# Shaping a nanobody against the Lamin-C LTD domain

Target, the LTD domain of Drosophila melanogaster Lamin-C: SEYSVNAAAKGDLEIIEADVEGRFIKLHNKGTEEINLTGWQLTRIAGDEELAFKFSRGSKVLGGASVTIWSVDAGTAHDPPNNLVMKKKWPVANSMRSVLANADKEDVASYDRVR

Starting nanobody: EVQLVESGGGVVQPGGSLRLSCAASGFTSNRGRMYWYRQAAGIERELIASIFRMNFTEYVDSVKGRFTISRDNSENTMYLQMNSLRAEDTGLYYCARDRYDWDRVETLRRRGPDYWGQGTLVTVSS

In silico complex, binder last:
Amino acid sequence: SEYSVNAAAKGDLEIIEADVEGRFIKLHNKGTEEINLTGWQLTRIAGDEELAFKFSRGSKVLGGASVTIWSVDAGTAHDPPNNLVMKKKWPVANSMRSVLANADKEDVASYDRVR
Amino acid sequence: EVQLVESGGGVVQPGGSLRLSCAASGFTSNRGRMYWYRQAAGIERELIASIFRMNFTEYVDSVKGRFTISRDNSENTMYLQMNSLRAEDTGLYYCARDRYDWDRVETLRRRGPDYWGQGTLVTVSS
Repeated sequence: SEYSVNAAAKGDLEIIEADVEGRFIKLHNKGTEEINLTGWQLTRIAGDEELAFKFSRGSKVLGGASVTIWSVDAGTAHDPPNNLVMKKKWPVANSMRSVLANADKEDVASYDRVR
Repeated sequence: EVQLVESGGGVVQPGGSLRLSCAASGFTSNRGRMYWYRQAAGIERELIASIFRMNFTEYVDSVKGRFTISRDNSENTMYLQMNSLRAEDTGLYYCARDRYDWDRVETLRRRGPDYWGQGTLVTVSS
């Protein structure tokens, strides 16, 4: 295969999908308890560009639920808590890495599409 | 004061191994991208490997499979394990690091290293 996908998580919140065309990144809470996302950051690294999305106060994901962070031009309505639309577009490249950091600045999940 | 200090260089026979270390101090975050560069006589300094965050590594083709970059999360130290060394690997090896800033984050275009160590010499000869 020309590409591999590697994903990892330390806790219950996982990056389960990162759209290759940069339309969204999707997180899933596989646990039973709500996770407070205030101050967390989701970062995409693509080529020589990096984009970080900061979760605003009040951001959350219920147990068993997903939250999708959409690019500005994806055509999706901003509908918290599950559908968040940012003001920029996720960068794209042949190798792309997405990483989620908690409010303590610790990386806790990743999703890599790497040649 | 920020500081990068390389160690582990030396003289080794072809086919041998060395492990380089780079100790970083004075940085407010351990999340910056770190790099190894090398410079042979008469040649521009070249990037050979980099590492970012949880183990996102990149290598130039000439070292893939022979060199491994790694990072110690707790001690702010980066390593370069060099195996199967060749005469053309001889040179001055530099540790380098970018100016990563968690708080200024919406979009960053990479500009390469902002901080450099003094270098450690690796000589591969019989």

The target site includes a strand surface bearing hydrophobic Ile45, Val99 and Ala101, an acidic stretch from Asp48 to Glu50, and a loop carrying Lys105 and Asp107. Numbering is sequential along each chain and follows no antibody scheme. All structures and outcomes here are predicted, not measured.

Each round makes substitutions in the baseline, the best nanobody so far.

## CDR3 against the strands

Problem 1. Binder Trp102 lies against target Gln41, Ala101 and Lys105, and binder Val105 against target Gln41, Ala52 and Lys54. What does W102Y+V105G do?

Solution. The ranking is about the same, so the baseline stays. Tyr102 meets target Glu50 instead, while Gly105 keeps little contact. New packing by binder Met54 on target Lys10 and Ala109 may offset the losses.

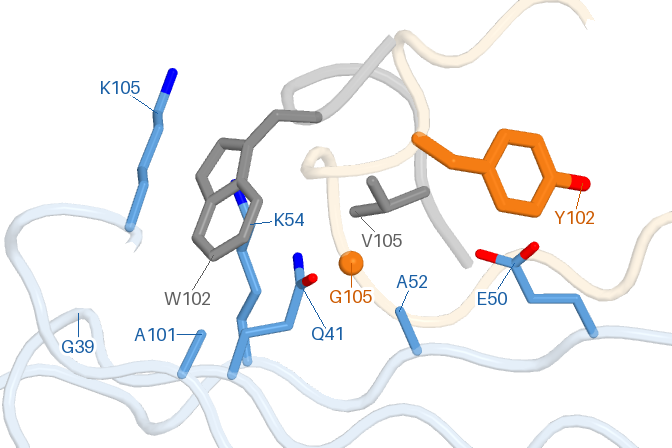
W102Y+V105G near target Gln41, Glu50 and Lys54, with old side chains gray, new ones orange and target residues blue. Here and below, any dashes link polar atoms that lie close in one sampled model; the text goes by what most predictions agree on, which may be fewer bonds.

## Around CDR1 and CDR2

Problem 2. Binder Phe52 rests on target Ile45. How does F52K fare?

Solution. It ranks far lower and is dropped. No reliable pose emerges, plausibly because a charged lysine is a poor partner for isoleucine.

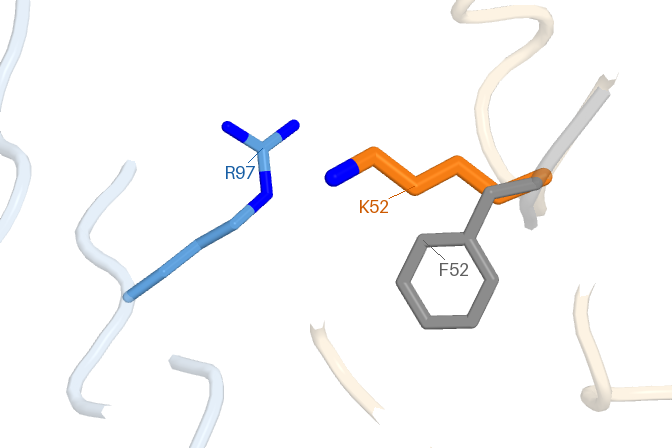
F52K near target Arg97, with the old binder overlaid on the new pose.

Problem 3. Binder Arg31 forms a salt bridge with target Asp107 and hydrogen-bonds to the target's Lys105 backbone. Binder Asp103 grazes target Lys54. What follows from R31K+D103V?

Solution. Computed binding goes down sharply, and the pair is discarded. The pose is uncertain. Lysine may not reproduce arginine's bonding geometry, but either substitution could be responsible.

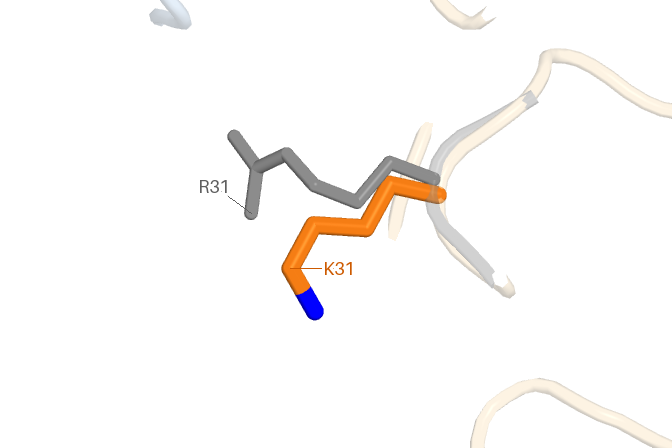
R31K, with the old binder overlaid on the new pose.

Problem 4. Binder Phe56 covers target Ile45, Arg97 and Val99, and the backbone of binder Thr57 bonds to that arginine. What about F56D+T57E?

Solution. The predicted effect is strongly negative, so neither is kept. The nanobody cannot be placed reliably. Burying acids on a partly hydrophobic surface may cost more than attraction to target Arg97 repays.

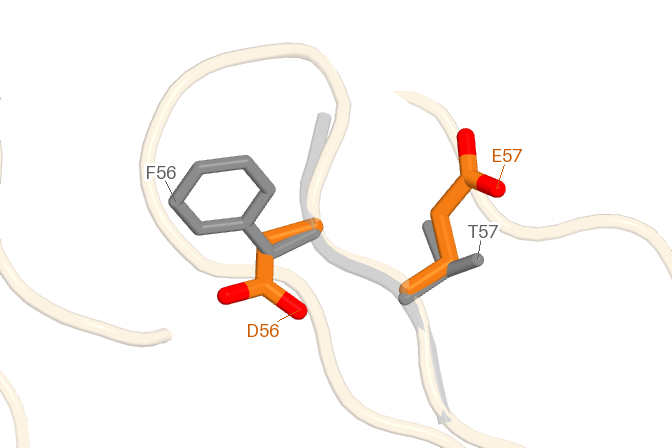
F56D+T57E, with the old binder superimposed on the new pose.

Problem 5. Binder Met54 has no consistent partner, while binder Arg110 bonds to the target backbone at Gly47 and Asp48. How does M54K+R110L rank?

Solution. Far lower, leaving the baseline in place. No dependable pose is found. Losing positive charge beside the acidic stretch could matter, though M54K confounds that reading.

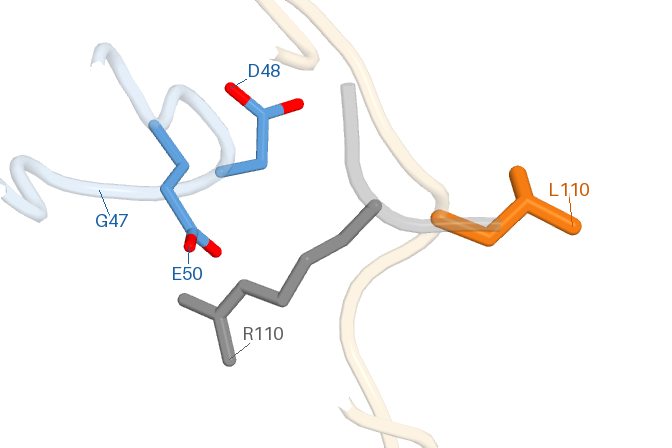
R110L beside target Gly47, Asp48 and Glu50.

Problem 6. Binder Arg31 engages target Lys105 and Asp107. What does R31F do?

Solution. It is expected to reduce affinity greatly and is set aside. The placement becomes uncertain, suggesting that this baseline depends on the arginine's polar contacts.

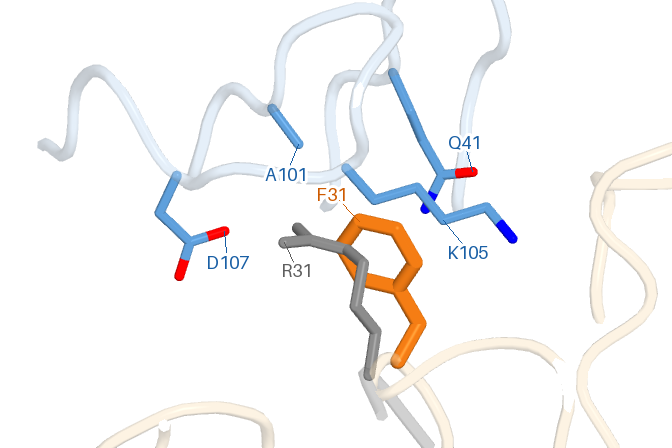
R31F near target Ala101, Lys105 and Asp107, with the old binder overlaid on the new pose.

Problem 7. Binder Asn55 only brushes target Arg97. What is the effect of N55E?

Solution. Computed binding goes down steeply, and Asn55 stays. No convincing complex forms. So faint a contact does not explain the result, although altered loop shape might.

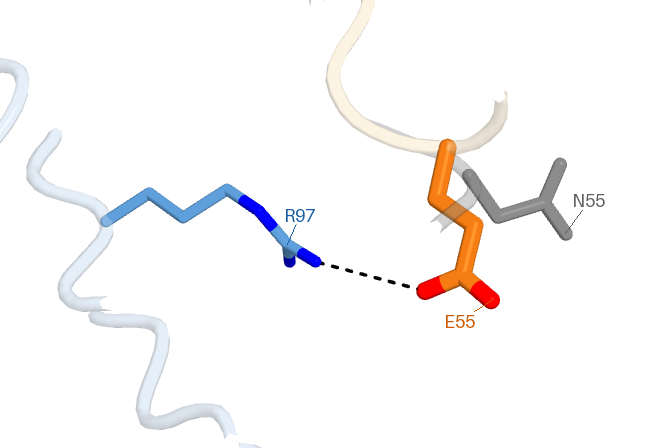
N55E beside target Arg97.

## CDR3 from target Gln41 to Asp48

Problem 8. Binder Trp102 bonds through its backbone to target Gln41 and lies against target Gln41, Ala101 and Lys105. How does W102A compare?

Solution. It ranks about level and is not adopted. Ala102 makes no lasting contact, but binder Asp103 pairs with target Lys105, and the backbone of binder Arg104 bonds to target Gln41. Neighbors apparently compensate for the missing ring.

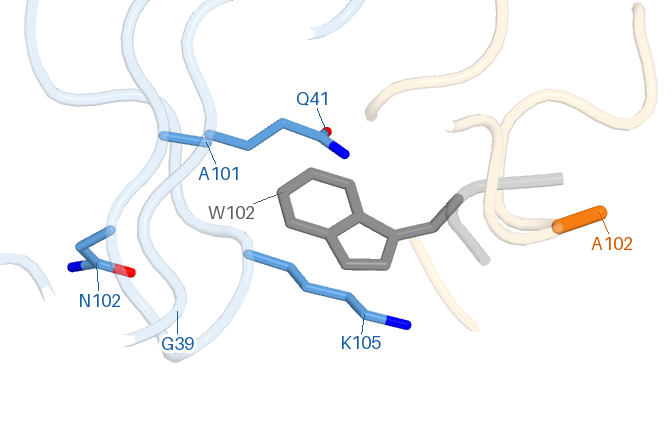
W102A near target Gln41, Ala101 and Lys105.

Problem 9. Binder Met54 lacks a steady contact, and binder Trp102 meets target Gln41, Ala101 and Lys105. What does M54F+W102Y do?

Solution. The predicted effect is neutral, so the baseline stands. Tyr102 preserves those contacts, and Phe54 spreads over a patch including target Ala8, Val99 and Ala109. Losses elsewhere, such as the salt bridge from binder Arg33 to target Glu50, may cancel any benefit.

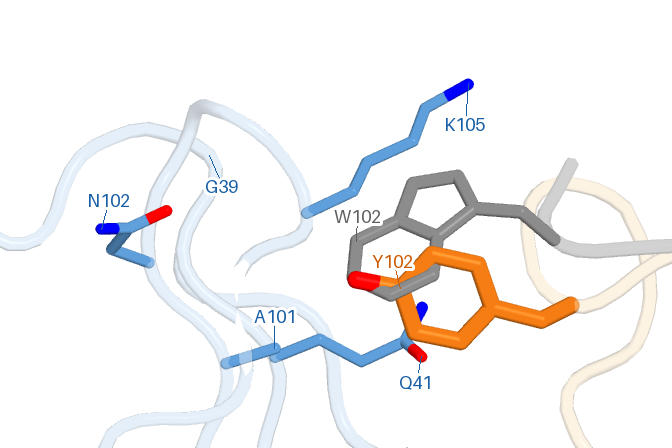
W102Y near target Gln41, Ala101 and Lys105.

Problem 10. Binder Arg110 leans on target Asp48 and bonds to the target backbone there and at Gly47. What follows from R110K?

Solution. It is expected to enhance affinity greatly and becomes the baseline. Lys110 trades the backbone bonds for a salt bridge with target Asp48. Both side chains are positive, so the advantage probably lies in how lysine positions its charge.

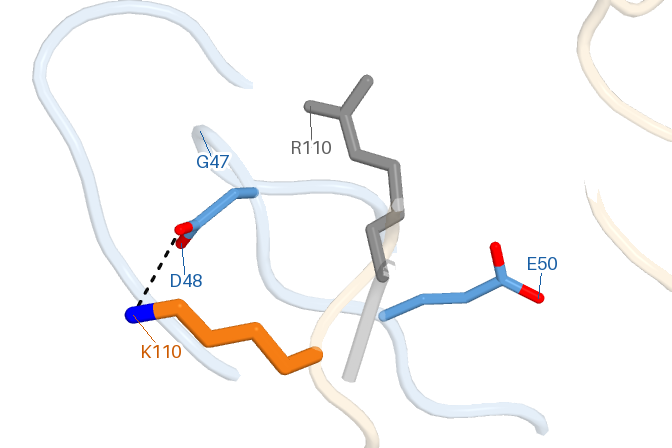
R110K beside target Gly47, Asp48 and Glu50.

## CDR1 and the target's loops

Problem 11. With Lys110 in the binder, its Arg31 still bonds to target Lys105 and Asp107. How does R31F fare here?

Solution. Computed binding is essentially unchanged, and the baseline stays. Phe31 settles against target Ala101, Lys105 and Asp107. The contrast with round 6 suggests that Lys110 anchors the nanobody well enough to make Arg31 dispensable.

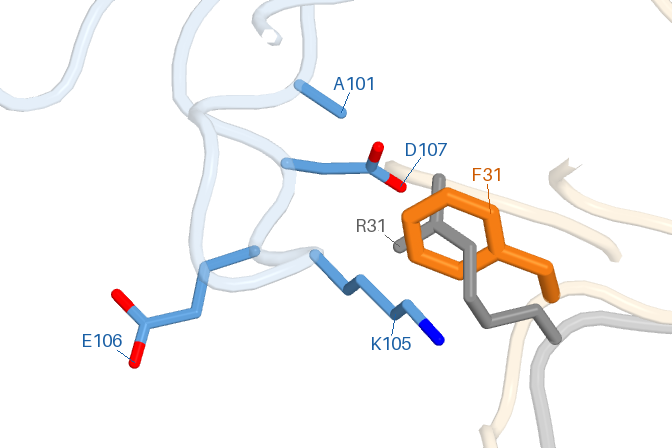
R31F among target Ala101, Lys105 and Asp107.

Problem 12. Binder Arg31 meets target Lys105 and Asp107. Binder Arg111 touches target Ile45, Asp48 and Glu50 and bonds to the target backbone at Gly47 and Asp48. What about R31F+R111V?

Solution. The pair ranks higher and is carried forward. Phe31 sits as in round 11, Val111 retains the backbone bond to target Asp48, and binder Arg109 gains a salt bridge with target Glu50. Since R31F alone is neutral, valine likely makes the difference, perhaps by giving Arg109 room.

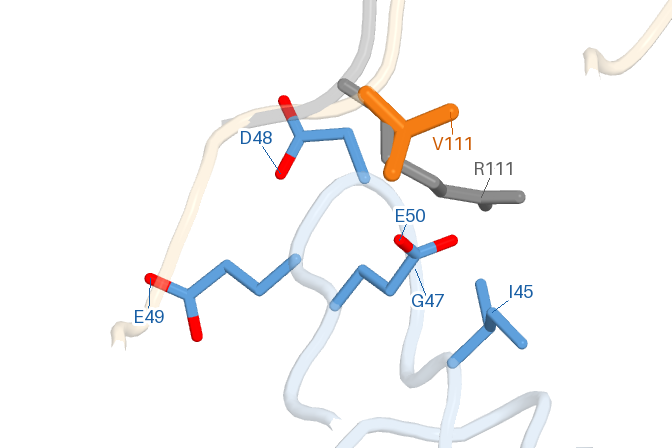
R111V near target Ile45, Asp48 and Glu50.

## CDR2 around target Arg97

Problem 13. Binder Phe56 rests on target Arg97, and binder Thr107 skims target Glu50 and Leu51. How does F56D+T107K rank?

Solution. It ranks far lower and is discarded. The pose is unresolved. F56D also appears in round 4, which casts suspicion on it, but neither round isolates it.

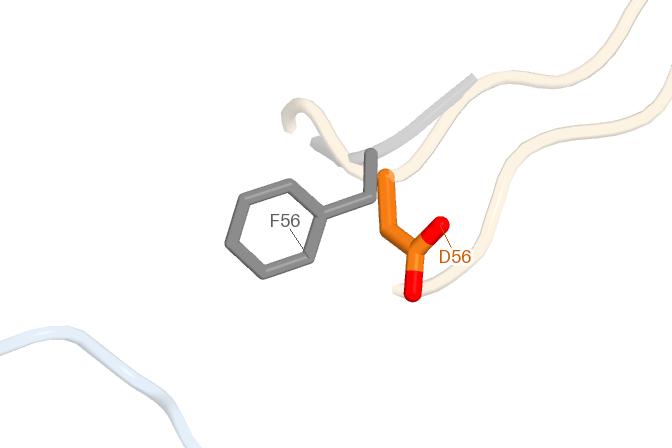
F56D, with the old binder overlaid on the new pose.

Problem 14. Binder Arg53 touches target Val99 and forms a salt bridge with target Asp107, while binder Phe56 meets target Arg97. What does R53F+F56Y do?

Solution. Computed binding holds about steady, and neither is adopted. Phe53 lies on target Val99, Ala101 and Asp107, while Tyr56 packs more broadly and hydrogen-bonds to target Asp112. These gains may balance the lost salt bridge.

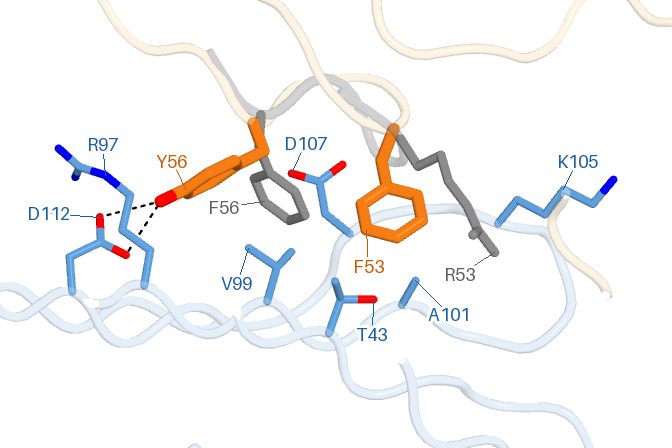
R53F+F56Y near target Arg97, Val99, Asp107 and Asp112, with the old binder overlaid on the new pose.

Problem 15. Binder Phe56 contacts target Arg97, while binder Thr57 now has no regular partner. What follows from F56N+T57Y?

Solution. The predicted effect is strongly negative, and the baseline remains. No trustworthy pose emerges. This fits a need for a ring at binder position 56, though Tyr57 could itself be disruptive.

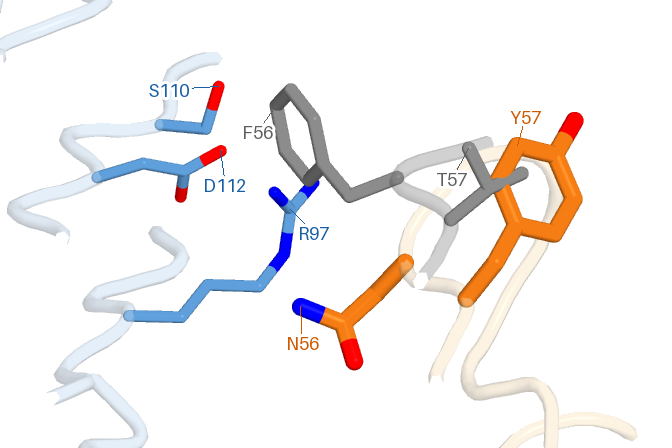
F56N+T57Y near target Arg97, Ser110 and Asp112.

## The acidic stretch and the strand surface

Problem 16. Binder Glu106 bonds to the target backbone at Ala52 and Lys87 and touches target Phe53 and Met86. Binder Lys110 pairs with target Asp48. How does E106Y+K110Y fare?

Solution. It is expected to reduce affinity and is not kept. Tyr106 shifts to target Glu49 and Leu51, while Tyr110 scarcely reaches target Asp48. The missing salt bridge is a plausible cause, as is the rearrangement at position 106.

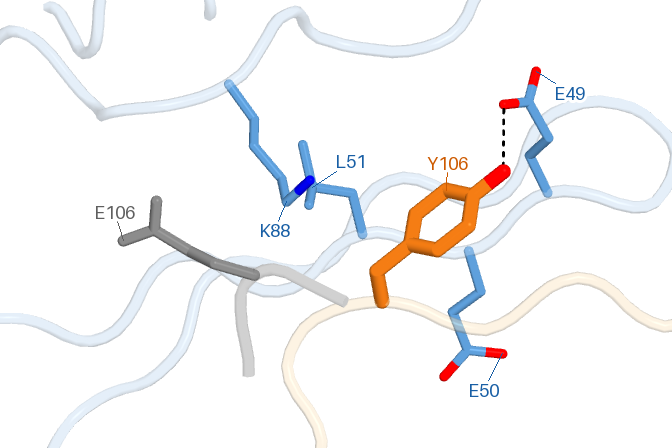
E106Y near target Glu49 and Leu51, with the old binder overlaid on the new pose.

Problem 17. Binder Met54 now lies against target Asp107, Ala109 and Ser110. What does M54F do?

Solution. The ranking hardly moves, so methionine stays. Phe54 keeps those partners and adds target Ala8 and Lys10. As in round 9, wider coverage here seems to bring little.

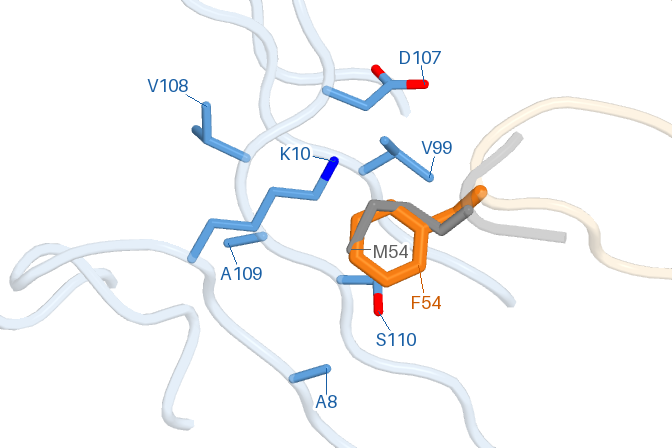
M54F among target Ala8, Lys10, Asp107, Ala109 and Ser110.

Problem 18. Binder Phe52 touches target Ile45 and Arg97, and binder Val105 touches target Ala52 and Lys54. What about F52Y+V105G?

Solution. Computed binding goes up, and both enter the baseline. Tyr52 keeps the ring's contacts and adds a hydrogen bond to target Glu50, while Gly105 has no stable partner. Binder Arg33 also gains a salt bridge with target Asp48. The new hydroxyl may help, as may glycine's flexibility, but neither substitution is tested alone.

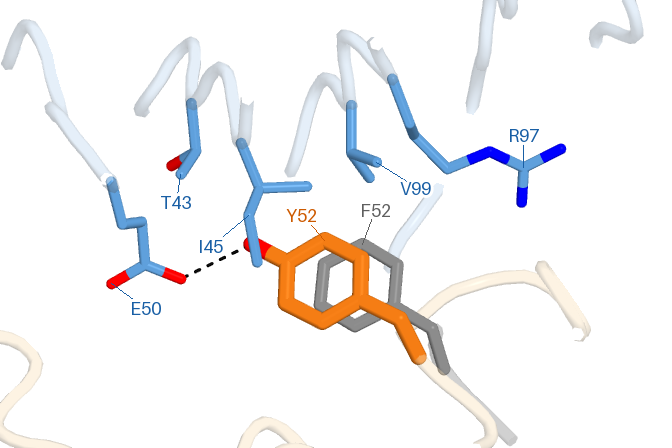
F52Y near target Ile45, Glu50 and Arg97.

Problem 19. Binder Val111 fits against target Ile45, Asp48 and Glu50, sharing a backbone bond with that aspartate. How does V111Y compare?

Solution. It ranks far lower and is rejected. Tyr111 keeps the backbone bond but packs only against target Glu50, and binder Arg33 loses its bonds to target Gly47 and Asp48. A rigid, bulky ring probably fits here less well than compact valine or flexible arginine.

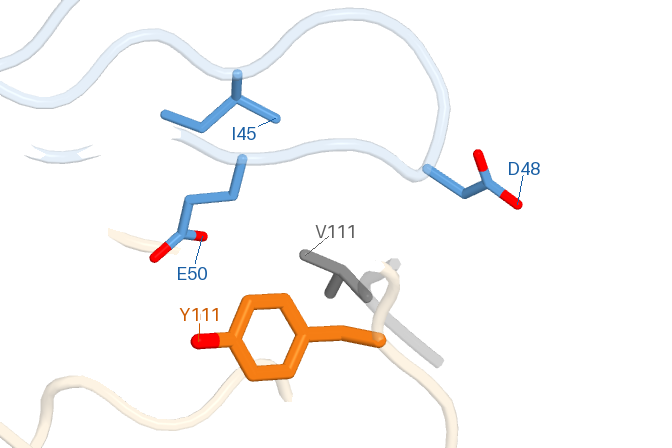
V111Y beside target Ile45, Asp48 and Glu50.

## The whole interface

The best design comes from round 18. It carries R31F+F52Y+V105G+R110K+R111V, ranks far higher than the start and has a confidently predicted interface.

Final nanobody: EVQLVESGGGVVQPGGSLRLSCAASGFTSNFGRMYWYRQAAGIERELIASIYRMNFTEYVDSVKGRFTISRDNSENTMYLQMNSLRAEDTGLYYCARDRYDWDRGETLRKVGPDYWGQGTLVTVSS

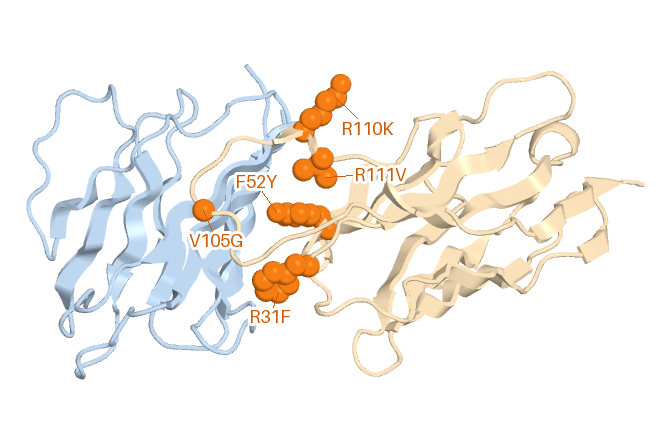
The final complex, with the target pale blue, the binder pale orange and side chains that differ from the start as orange spheres.

Along the target's acidic stretch, the predictions favor well-placed positive charge beside a compact side chain. Binder Lys110 gives the clearest gain, followed by Val111. In the final model, Lys110 only packs against target Asp48, while binder Arg33 and Arg109 supply the salt bridges to target Asp48 and Glu50.

On the strands, the predictions favor aromatic rings: binder Tyr52 over target Ile45 and Arg97, with its hydroxyl reaching target Glu50, and phenylalanine or possibly tyrosine at binder position 56. Binder Arg53 and Met54 cover target Val99 and Asp107, and binder Phe31 is accepted nearby once Lys110 is present. Binder positions 102 and 105 tolerate small residues, and a ring at position 54 brings no evident gain.

The predictions disfavor lysine at binder position 52, glutamate at 55 and tyrosine at 111. With less certainty, because the substitutions come in pairs, they also argue against small polar or acidic residues at 56 and uncharged ones at 110.